User: My target is a universal stress protein. Where does my 68-residue minibinder sit on it?

Target sequence: MGKRGSALHVVVGVDGSPSSHAALRWAVQYAELIGGDVVAVAAWELPWAYGWSAPAVDPTFDRTIAEQGLVNQVHEVLGESGAARVRKRLVKGNPVEVLLSEAEGAKALVVGSRGMGGFRRTLLGSVSQQCALHATCPVVIVRATVEVTDSGTQAE

Starting binder: MRIRKYDLPDDRFKVIFEDEDGDEMIVVMLRTDLEEPKDVFFVDKSTGKILVFRLYLENGELKVRRIR

Computed backbone of the complex, before any changes:
């Protein structure tokens, strides 16, 4: 029967940050090693969840924009062929709750060390810390390397 | 490669893999996640080399062994 998803699958959180993009690349390589699938998950919150007093918007419109953003990120990070091998899931809700729920039954939950606010302080890695403390599967936290000097490796 | 192991609350472990360039990967798991050994990998970005590590329990103690 076809629901074999026993399901060597890896969940990775994607929020646009350099760390989450590093996590996505890691998750793809890990899934290849174990013969499993990758699910890239983005949590999407309505504008009021960030304290904005925006008027009500068409939920279908907001979701479509967020979904396109997830697809675009996966394509930017992995290229066309890599992105085709990754399932994309946009889930409404708090990032920690979304990632923990999506990771139930996964072989691993992969996240970046910091989210979008990590470089400017907001959400200083709290998603990764909370996932690590509460996930029911292994959590892998990947740090984005600062590559500003990568072209200078000849000096080494 | 530097590997550090820490006990965490709620029967969890933290393992930090850090190479000489300061790149790092952190793995957090429950003790029950290692009822069977688990393999993780670390990619050396400068060379593209993949290091594979096996995490397992021996007499209840977390062990980390490079297998590749």
């Amino acid at each position: 029967m076809g629901k074999r998803g026993s399901a060597l699958h890896v969940v990775v959180g994607v929020d646009g940050s350099p760390s989450s993009h590093a996590a996505l690349r890691w998750a793809v390589q890990y899934a290849e090693l174990i013969g499993g699938d990758v699910v890239a998950v983005a949590a999407w919150e309505l504008p009021w969840a960030y304290g904005w007093s925006a008027p009500a918007v068409d939920p279908t419109f907001d979701r479509t924009i967020a979904e396109q953003g997830l697809v675009n990120q996966v394509h930017e990070v992995l290229g066309e062929s890599g992105a085709a091998r990754v399932r994309k899931r946009l889930v409404k809700g708090n990032p920690v709750e979304v990632l923990l729920s999506e990771a139930e039954g996964a072989k691993a939950l992969v996240v970046g060390s910091r989210g979008m606010g990590g470089f400017r302080r907001t959400l200083l890695g709290s998603v990764s810390q909370q996932c690590a403390l509460h996930a029911t599967c292994p959590v892998v936290i990947v740090r984005a390397t600062v590559e500003v000097t990568d072209s200078g490796t000849q000096a080494e | 490669m530097r590997i550090r192991k820490y006990d965490l609350p709620d029967d969890r472990f933290k393992v930090i893999f850090e190479d000489e360039d300061g790149d790092e990967m952190i793995v957090v798991m429950l003790r029950t996640d290692l009822e069977e050994p688990k393999d993780v990998f670390f990619v050396d970005k400068s060379t593209g080399k993949i290091l594979v590590f096996r995490l397992y329990l021996e007499n209840g103690e977390l062990k980390v062994r490079r297998i590749r």

Expert: The site is a target strand running from Val139 to Arg143, its flanking loops, and helical patches around Trp26 and Leu133. The binder's third strand pairs with that strand, backbone to backbone, while its second and fourth strands meet the helices. All structures and outcomes here are computed predictions, with no laboratory measurement behind them.

User: Does pairing Glu24→Asn with Ile26→Met in the binder help or hurt?

Expert: It hurts badly in the prediction. Both positions lie on the third strand, where Glu24 rests against target Arg143 and Ile26 pairs with target Ile141. The mutant has no reliable placement on the target, and this comparison alone can't separate the two swaps.

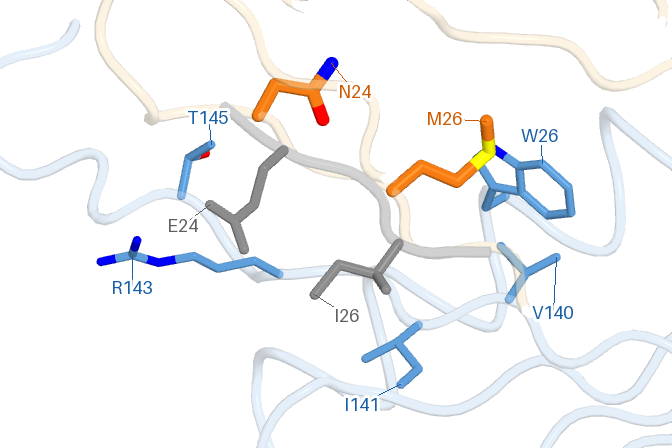
Glu24→Asn and Ile26→Met on the earlier pose near target Ile141 and Arg143, with old side chains gray, new ones orange and target residues blue. Here and below, any dashes link polar atoms that lie close in one sampled model; the text counts only contacts that most of the models share.

User: Tell me if Ile26→Phe compromises binding.

Expert: Yes, predicted binding is severely compromised. Ile26 lies against target Ile141 while their backbones hydrogen-bond, and with phenylalanine no convincing complex forms. A bulky, rigid ring may keep the two strands from closing together.

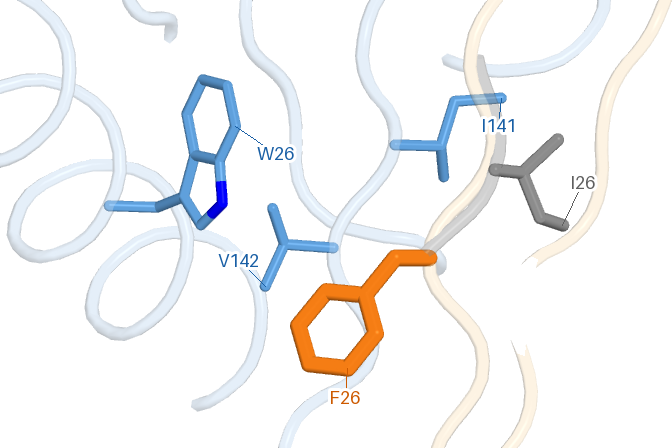
Ile26→Phe on the earlier pose, with target Trp26, Ile141 and Val142.

User: If Arg12→Gly were made, would binding suffer?

Expert: Yes, it is expected to suffer greatly. From the binder's second strand, Arg12 hydrogen-bonds to the backbone of target Ala132, Leu133 and Ala135, and leans on Leu133 and His134. Arginine suits the exposed carbonyl oxygens at a helix end. Glycine has nothing to reach them with, which probably explains why this mutant's position is uncertain.

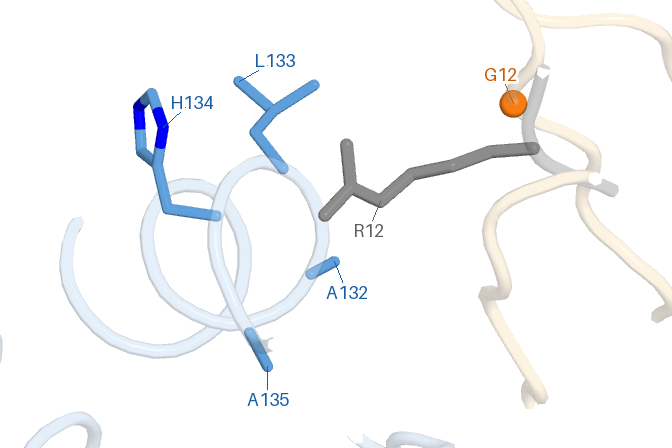
Arg12→Gly beside target Ala132, Leu133, His134 and Ala135.

User: Can I order Val28→Leu without worrying about losing binding?

Expert: No, predicted binding drops sharply. Val28, on the third strand, touches target Ala132 and shares a backbone hydrogen bond with target Val139. The leucine mutant has no dependable pose. Leucine is longer and less inclined to form strands, so either crowding or poorer pairing could be responsible.

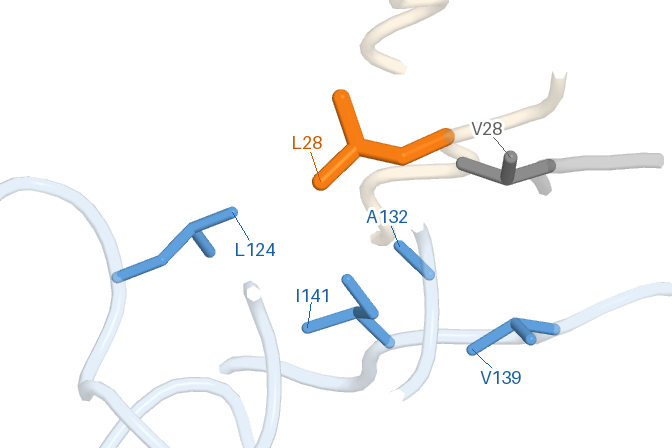
Val28→Leu among target Leu124, Ala132, Val139 and Ile141.

User: Does Arg12→Phe help or hurt?

Expert: It hurts modelled binding severely, leaving no clear bound arrangement. Phenylalanine offers bulk, but its ring can't donate the hydrogen bonds that arginine gives the target backbone around Leu133.

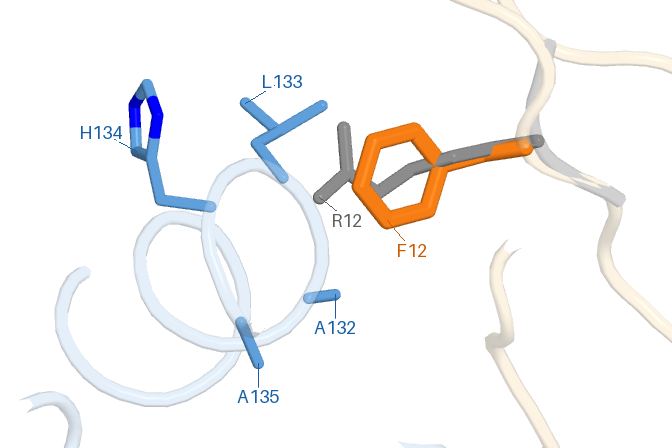
Arg12→Phe on the earlier pose, beside target Ala132 through Ala135.

User: Tell me whether Phe41→Asp compromises binding.

Expert: It does, with a large predicted loss. Phe41, on the fourth strand, nestles against target Trp26, Gln29, Tyr30 and Leu33, and its backbone hydrogen-bonds to that tryptophan. The mutant can't be placed reliably, plausibly because a short, charged side chain is costly to bury against this largely nonpolar patch.

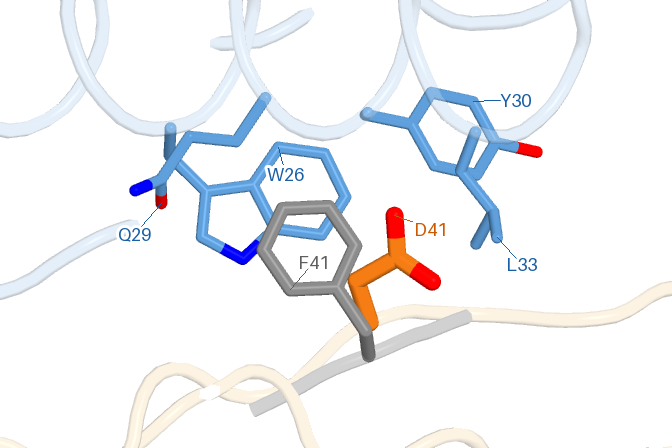
Phe41→Asp on the earlier pose, facing target Trp26, Gln29, Tyr30 and Leu33.

User: If Ile26→Lys and Met29→Leu were made together, would binding suffer?

Expert: Yes, computed binding falls steeply, and no credible pose remains. In the starting binder, Ile26 contacts target Ile141 and Met29 contacts target Pro138. A charge beside the nonpolar Ile141 could be the trouble, but the leucine may contribute too.

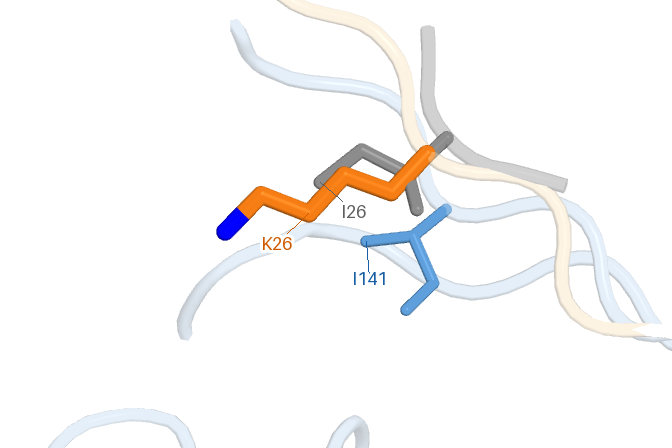
Ile26→Lys on the earlier pose, next to target Ile141.

User: Can I order Arg12→Trp without risking binding?

Expert: No, expect a large drop. The mutant finds no settled position on the target. Tryptophan's single ring NH probably can't replace arginine's spread of hydrogen bonds to target Ala132, Leu133 and Ala135, a reading that also fits glycine and phenylalanine.

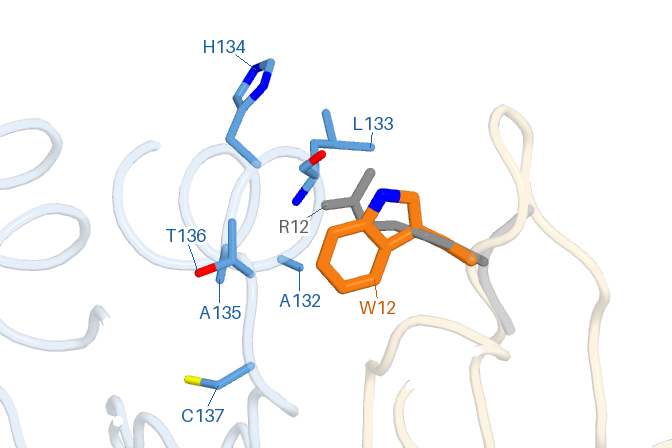
Arg12→Trp on the earlier pose, with target Ala132 through Cys137.

User: Does Met25→Phe plus Leu30→Pro help or hurt?

Expert: The pair is predicted to hurt a great deal, leaving the pose unresolved. Met25 lies against target Trp26 and Val140, while Leu30 only grazes target Ala135. The ring might crowd its neighbors, or proline might distort the third strand, but neither effect is isolated.

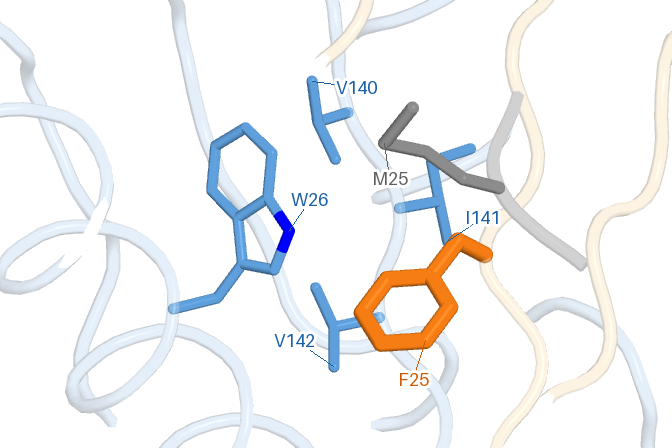
Met25→Phe near target Trp26 and Val140.

User: Tell me if Val27→Ser compromises binding.

Expert: Yes, predicted binding is weaker, and the mutant's placement is uncertain. Val27 only brushes target Val139 and Val140, so direct contacts explain little. Valine may instead help hold the third strand in shape.

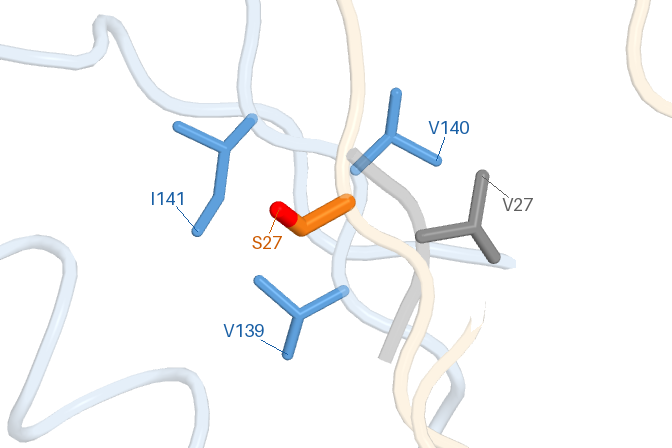
Val27→Ser on the earlier pose, alongside target Val139, Val140 and Ile141.

User: If Ile26→Met were made alone, would binding suffer?

Expert: No, it is predicted to hold steady. Methionine keeps the backbone hydrogen bond and packing with target Ile141, and also reaches target Leu124, without a clear benefit. This suggests that the earlier double mutant suffers from Glu24→Asn, alone or in combination. The starting binder remains the best design so far.

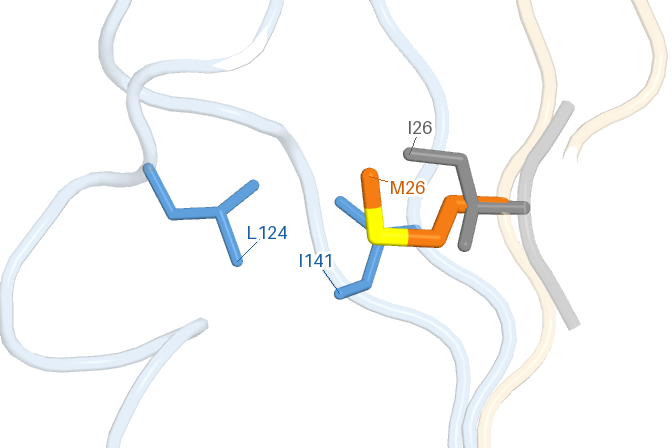
Ile26→Met with target Leu124 and Ile141.

User: Can I order Asp33→Asn without worrying about binding?

Expert: Yes, predicted binding improves greatly. Asp33, in a binder loop, simply rests on target Pro138. Asparagine keeps that contact, adds one with target Cys137 and hydrogen-bonds to the backbone of target Thr136. Its amide can donate a hydrogen bond where aspartate can't, which likely explains the gain. This mutant becomes the best design so far, and the next swap builds on it.

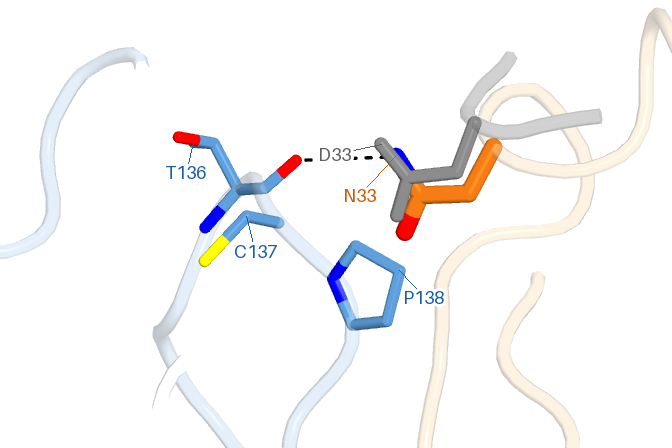
Asp33→Asn beside target Thr136, Cys137 and Pro138.

User: Does Phe41→Ile help or hurt?

Expert: It helps, according to the prediction. Isoleucine retains the backbone hydrogen bond to target Trp26 and the packing against Trp26, Gln29 and Tyr30, but loses target Leu33. Those contacts don't explain a gain, though a nonpolar, beta-branched residue may suit both the patch and its own strand. Ile41 is carried forward with Asn33.

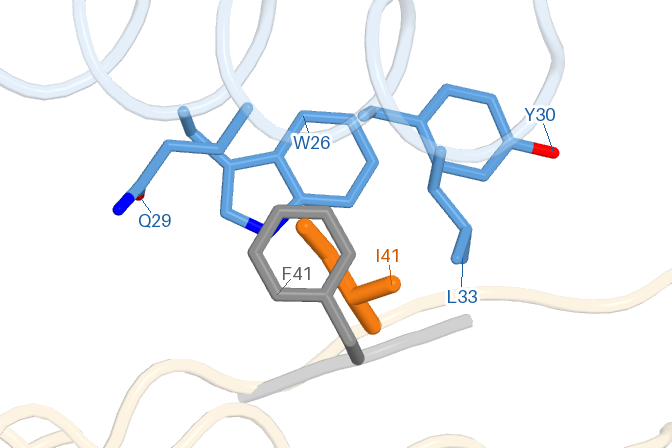
Phe41→Ile facing target Trp26, Gln29, Tyr30 and Leu33.

User: Tell me if Glu24→Tyr compromises binding.

Expert: Yes, modelled binding is far weaker. In the best design so far, Glu24 lies along target Arg143 and forms a salt bridge with it. Tyrosine instead meets target Trp26 and Val142, and the binder shifts. Its Asp23 and Met25 gain backbone hydrogen bonds to target Arg143 and Ile141, respectively, while Arg12 loses its bonds to target Ala132 and Ala135 and its contact with His134. The charge pair may help keep the strands aligned.

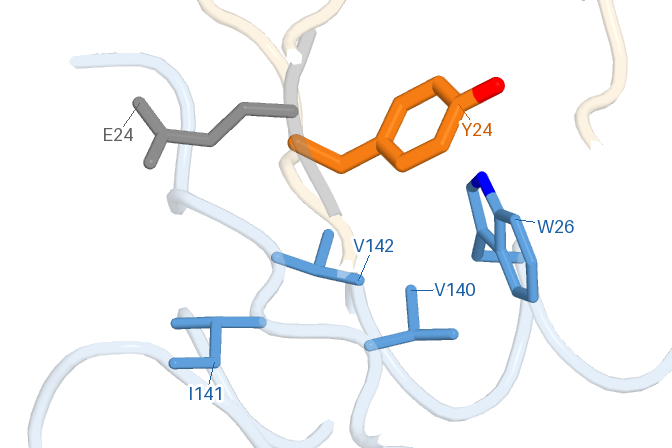
Glu24→Tyr near target Trp26 and Val142, with the old binder laid onto the new pose.

User: If Glu24→Val were made instead, would binding suffer?

Expert: Yes, the predicted loss is large. The salt bridge to target Arg143 disappears, and valine touches target Trp26 in a different pose. Valine favors strands, so that preference apparently can't make up for losing glutamate's charge and reach.

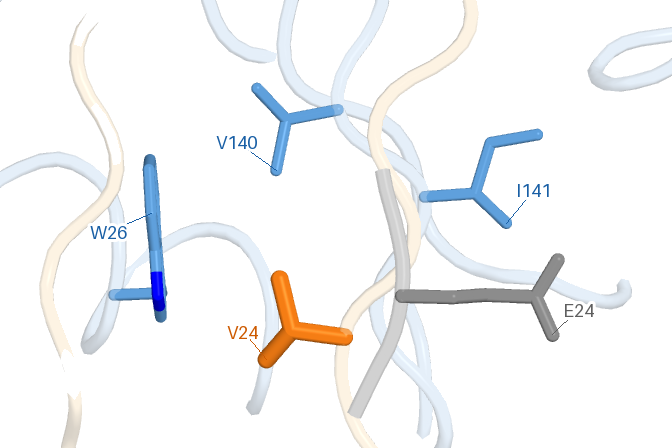
Glu24→Val near target Trp26, Val140 and Ile141, with the old binder laid onto the new pose.

User: Can I order Arg12→Leu with Lys38→Thr and expect to keep binding?

Expert: No, computed binding drops heavily, with no trustworthy pose. Threonine removes a fourth-strand positive charge close to target Lys107, which might ease repulsion, but leucine can't make Arg12's hydrogen bonds to the target backbone. The other swaps at position 12 make leucine the likelier cause, and threonine's own effect is unknown.

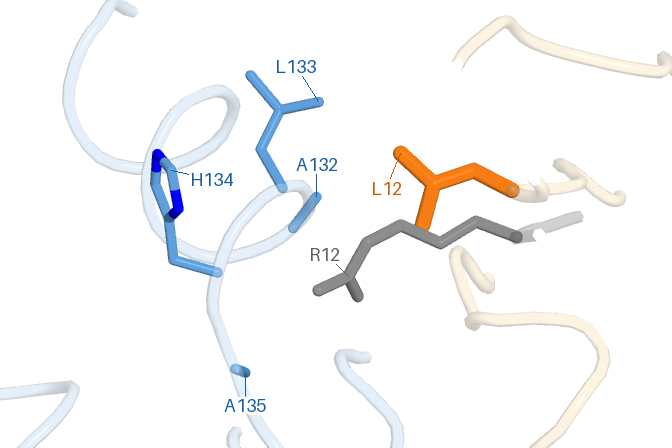
Arg12→Leu beside target Ala132 through Ala135.

User: Does Asp21→Ala together with Val43→Ser help or hurt?

Expert: The pair helps predicted binding. Asp21, in a loop, has no steady target contact, and alanine just skims target Val146. On the fourth strand, Val43 presses against target Gln29, which serine only brushes. These small changes don't account for the gain, and neither swap can take the credit alone. Both join the best design so far.

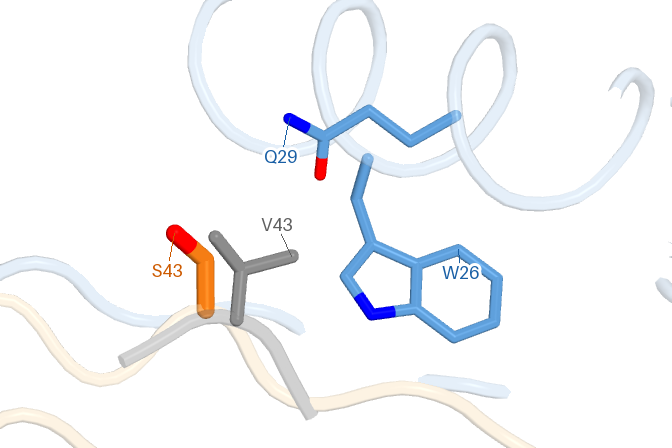
Val43→Ser near target Trp26 and Gln29.

User: Tell me if Asp23→Asn compromises binding.

Expert: No, predicted binding is intact and about the same. Asp23, on the third strand, hydrogen-bonds to target Thr145, whereas asparagine simply rests against it. That bond therefore seems dispensable, but with no gain from the swap, Asp23 stays.

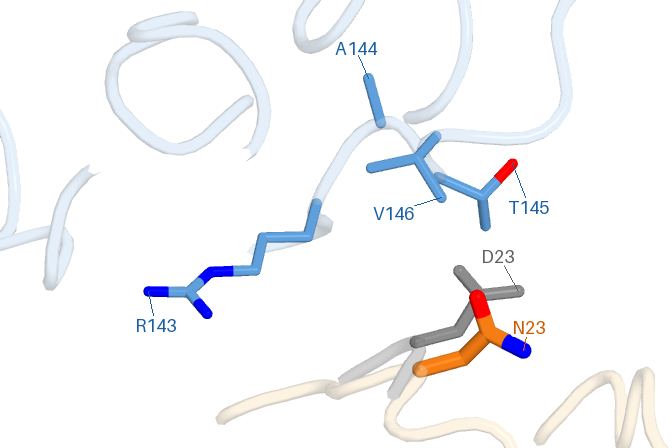
Asp23→Asn alongside target Arg143 through Val146.

User: If Asp23→Trp and Leu30→Asp were made, would binding suffer?

Expert: Yes, it is predicted to suffer badly. Tryptophan trades the hydrogen bond to target Thr145 for packing against target Ala22, Arg143 and Ala144. Leu30 rests on target Thr136 in the best design so far, while aspartate there makes no lasting contact. Binder Val27 gains contact with target Val140, evidently without compensating. Either the added bulk or the lost leucine packing could be responsible.

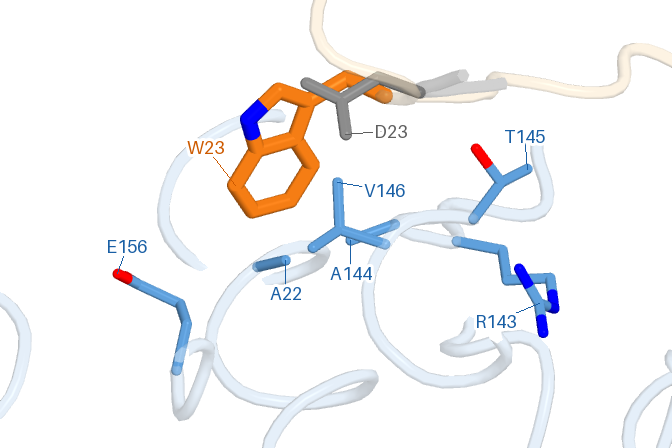
Asp23→Trp with target Ala22, Arg143, Ala144 and Thr145.

User: Which design comes out best overall?

Expert: The one carrying Asp21→Ala, Asp33→Asn, Phe41→Ile and Val43→Ser. It is predicted to bind far better than the starting binder, and its interface is modelled with confidence.

Final binder: MRIRKYDLPDDRFKVIFEDEAGDEMIVVMLRTNLEEPKDVIFSDKSTGKILVFRLYLENGELKVRRIR

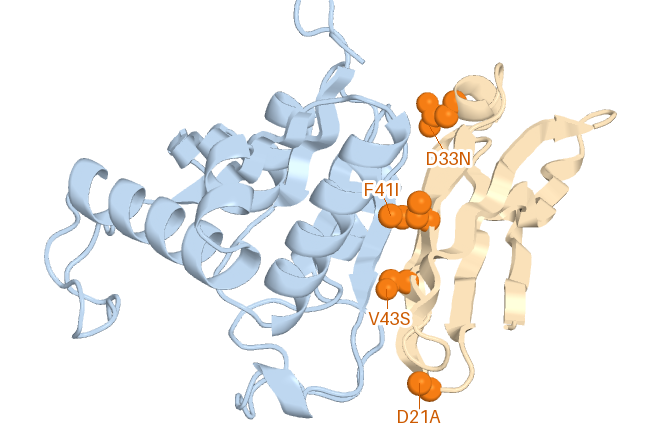
The whole final complex, with the target pale blue, the binder pale orange and side chains that differ from the start as orange spheres.

User: So what does this target want from a binder?

Expert: The predictions favor a strand whose positions 24, 26 and 28 pair with the backbone of target Arg143, Ile141 and Val139. They favor glutamate at 24 for the salt bridge, isoleucine or methionine at 26, and compact valine at 28. Between these, valine does better than serine at 27. Binder Met25, Met29 and Leu30 add packing, though none is changed on its own.

Around that strand, the preferred binder has arginine at 12 to hydrogen-bond to the helix end near target Leu133, asparagine at 33 for the backbone of target Thr136, and a nonpolar residue at 41, isoleucine ahead of phenylalanine, against target Trp26 and Tyr30. Position 23 accepts aspartate or asparagine, and binder Ala21 and Ser43 are favored as a pair.

The predictions argue against giving up the hydrogen-bond donors at 12 or the negative charge at 24, and against placing phenylalanine at 26, leucine at 28 or aspartate at 41.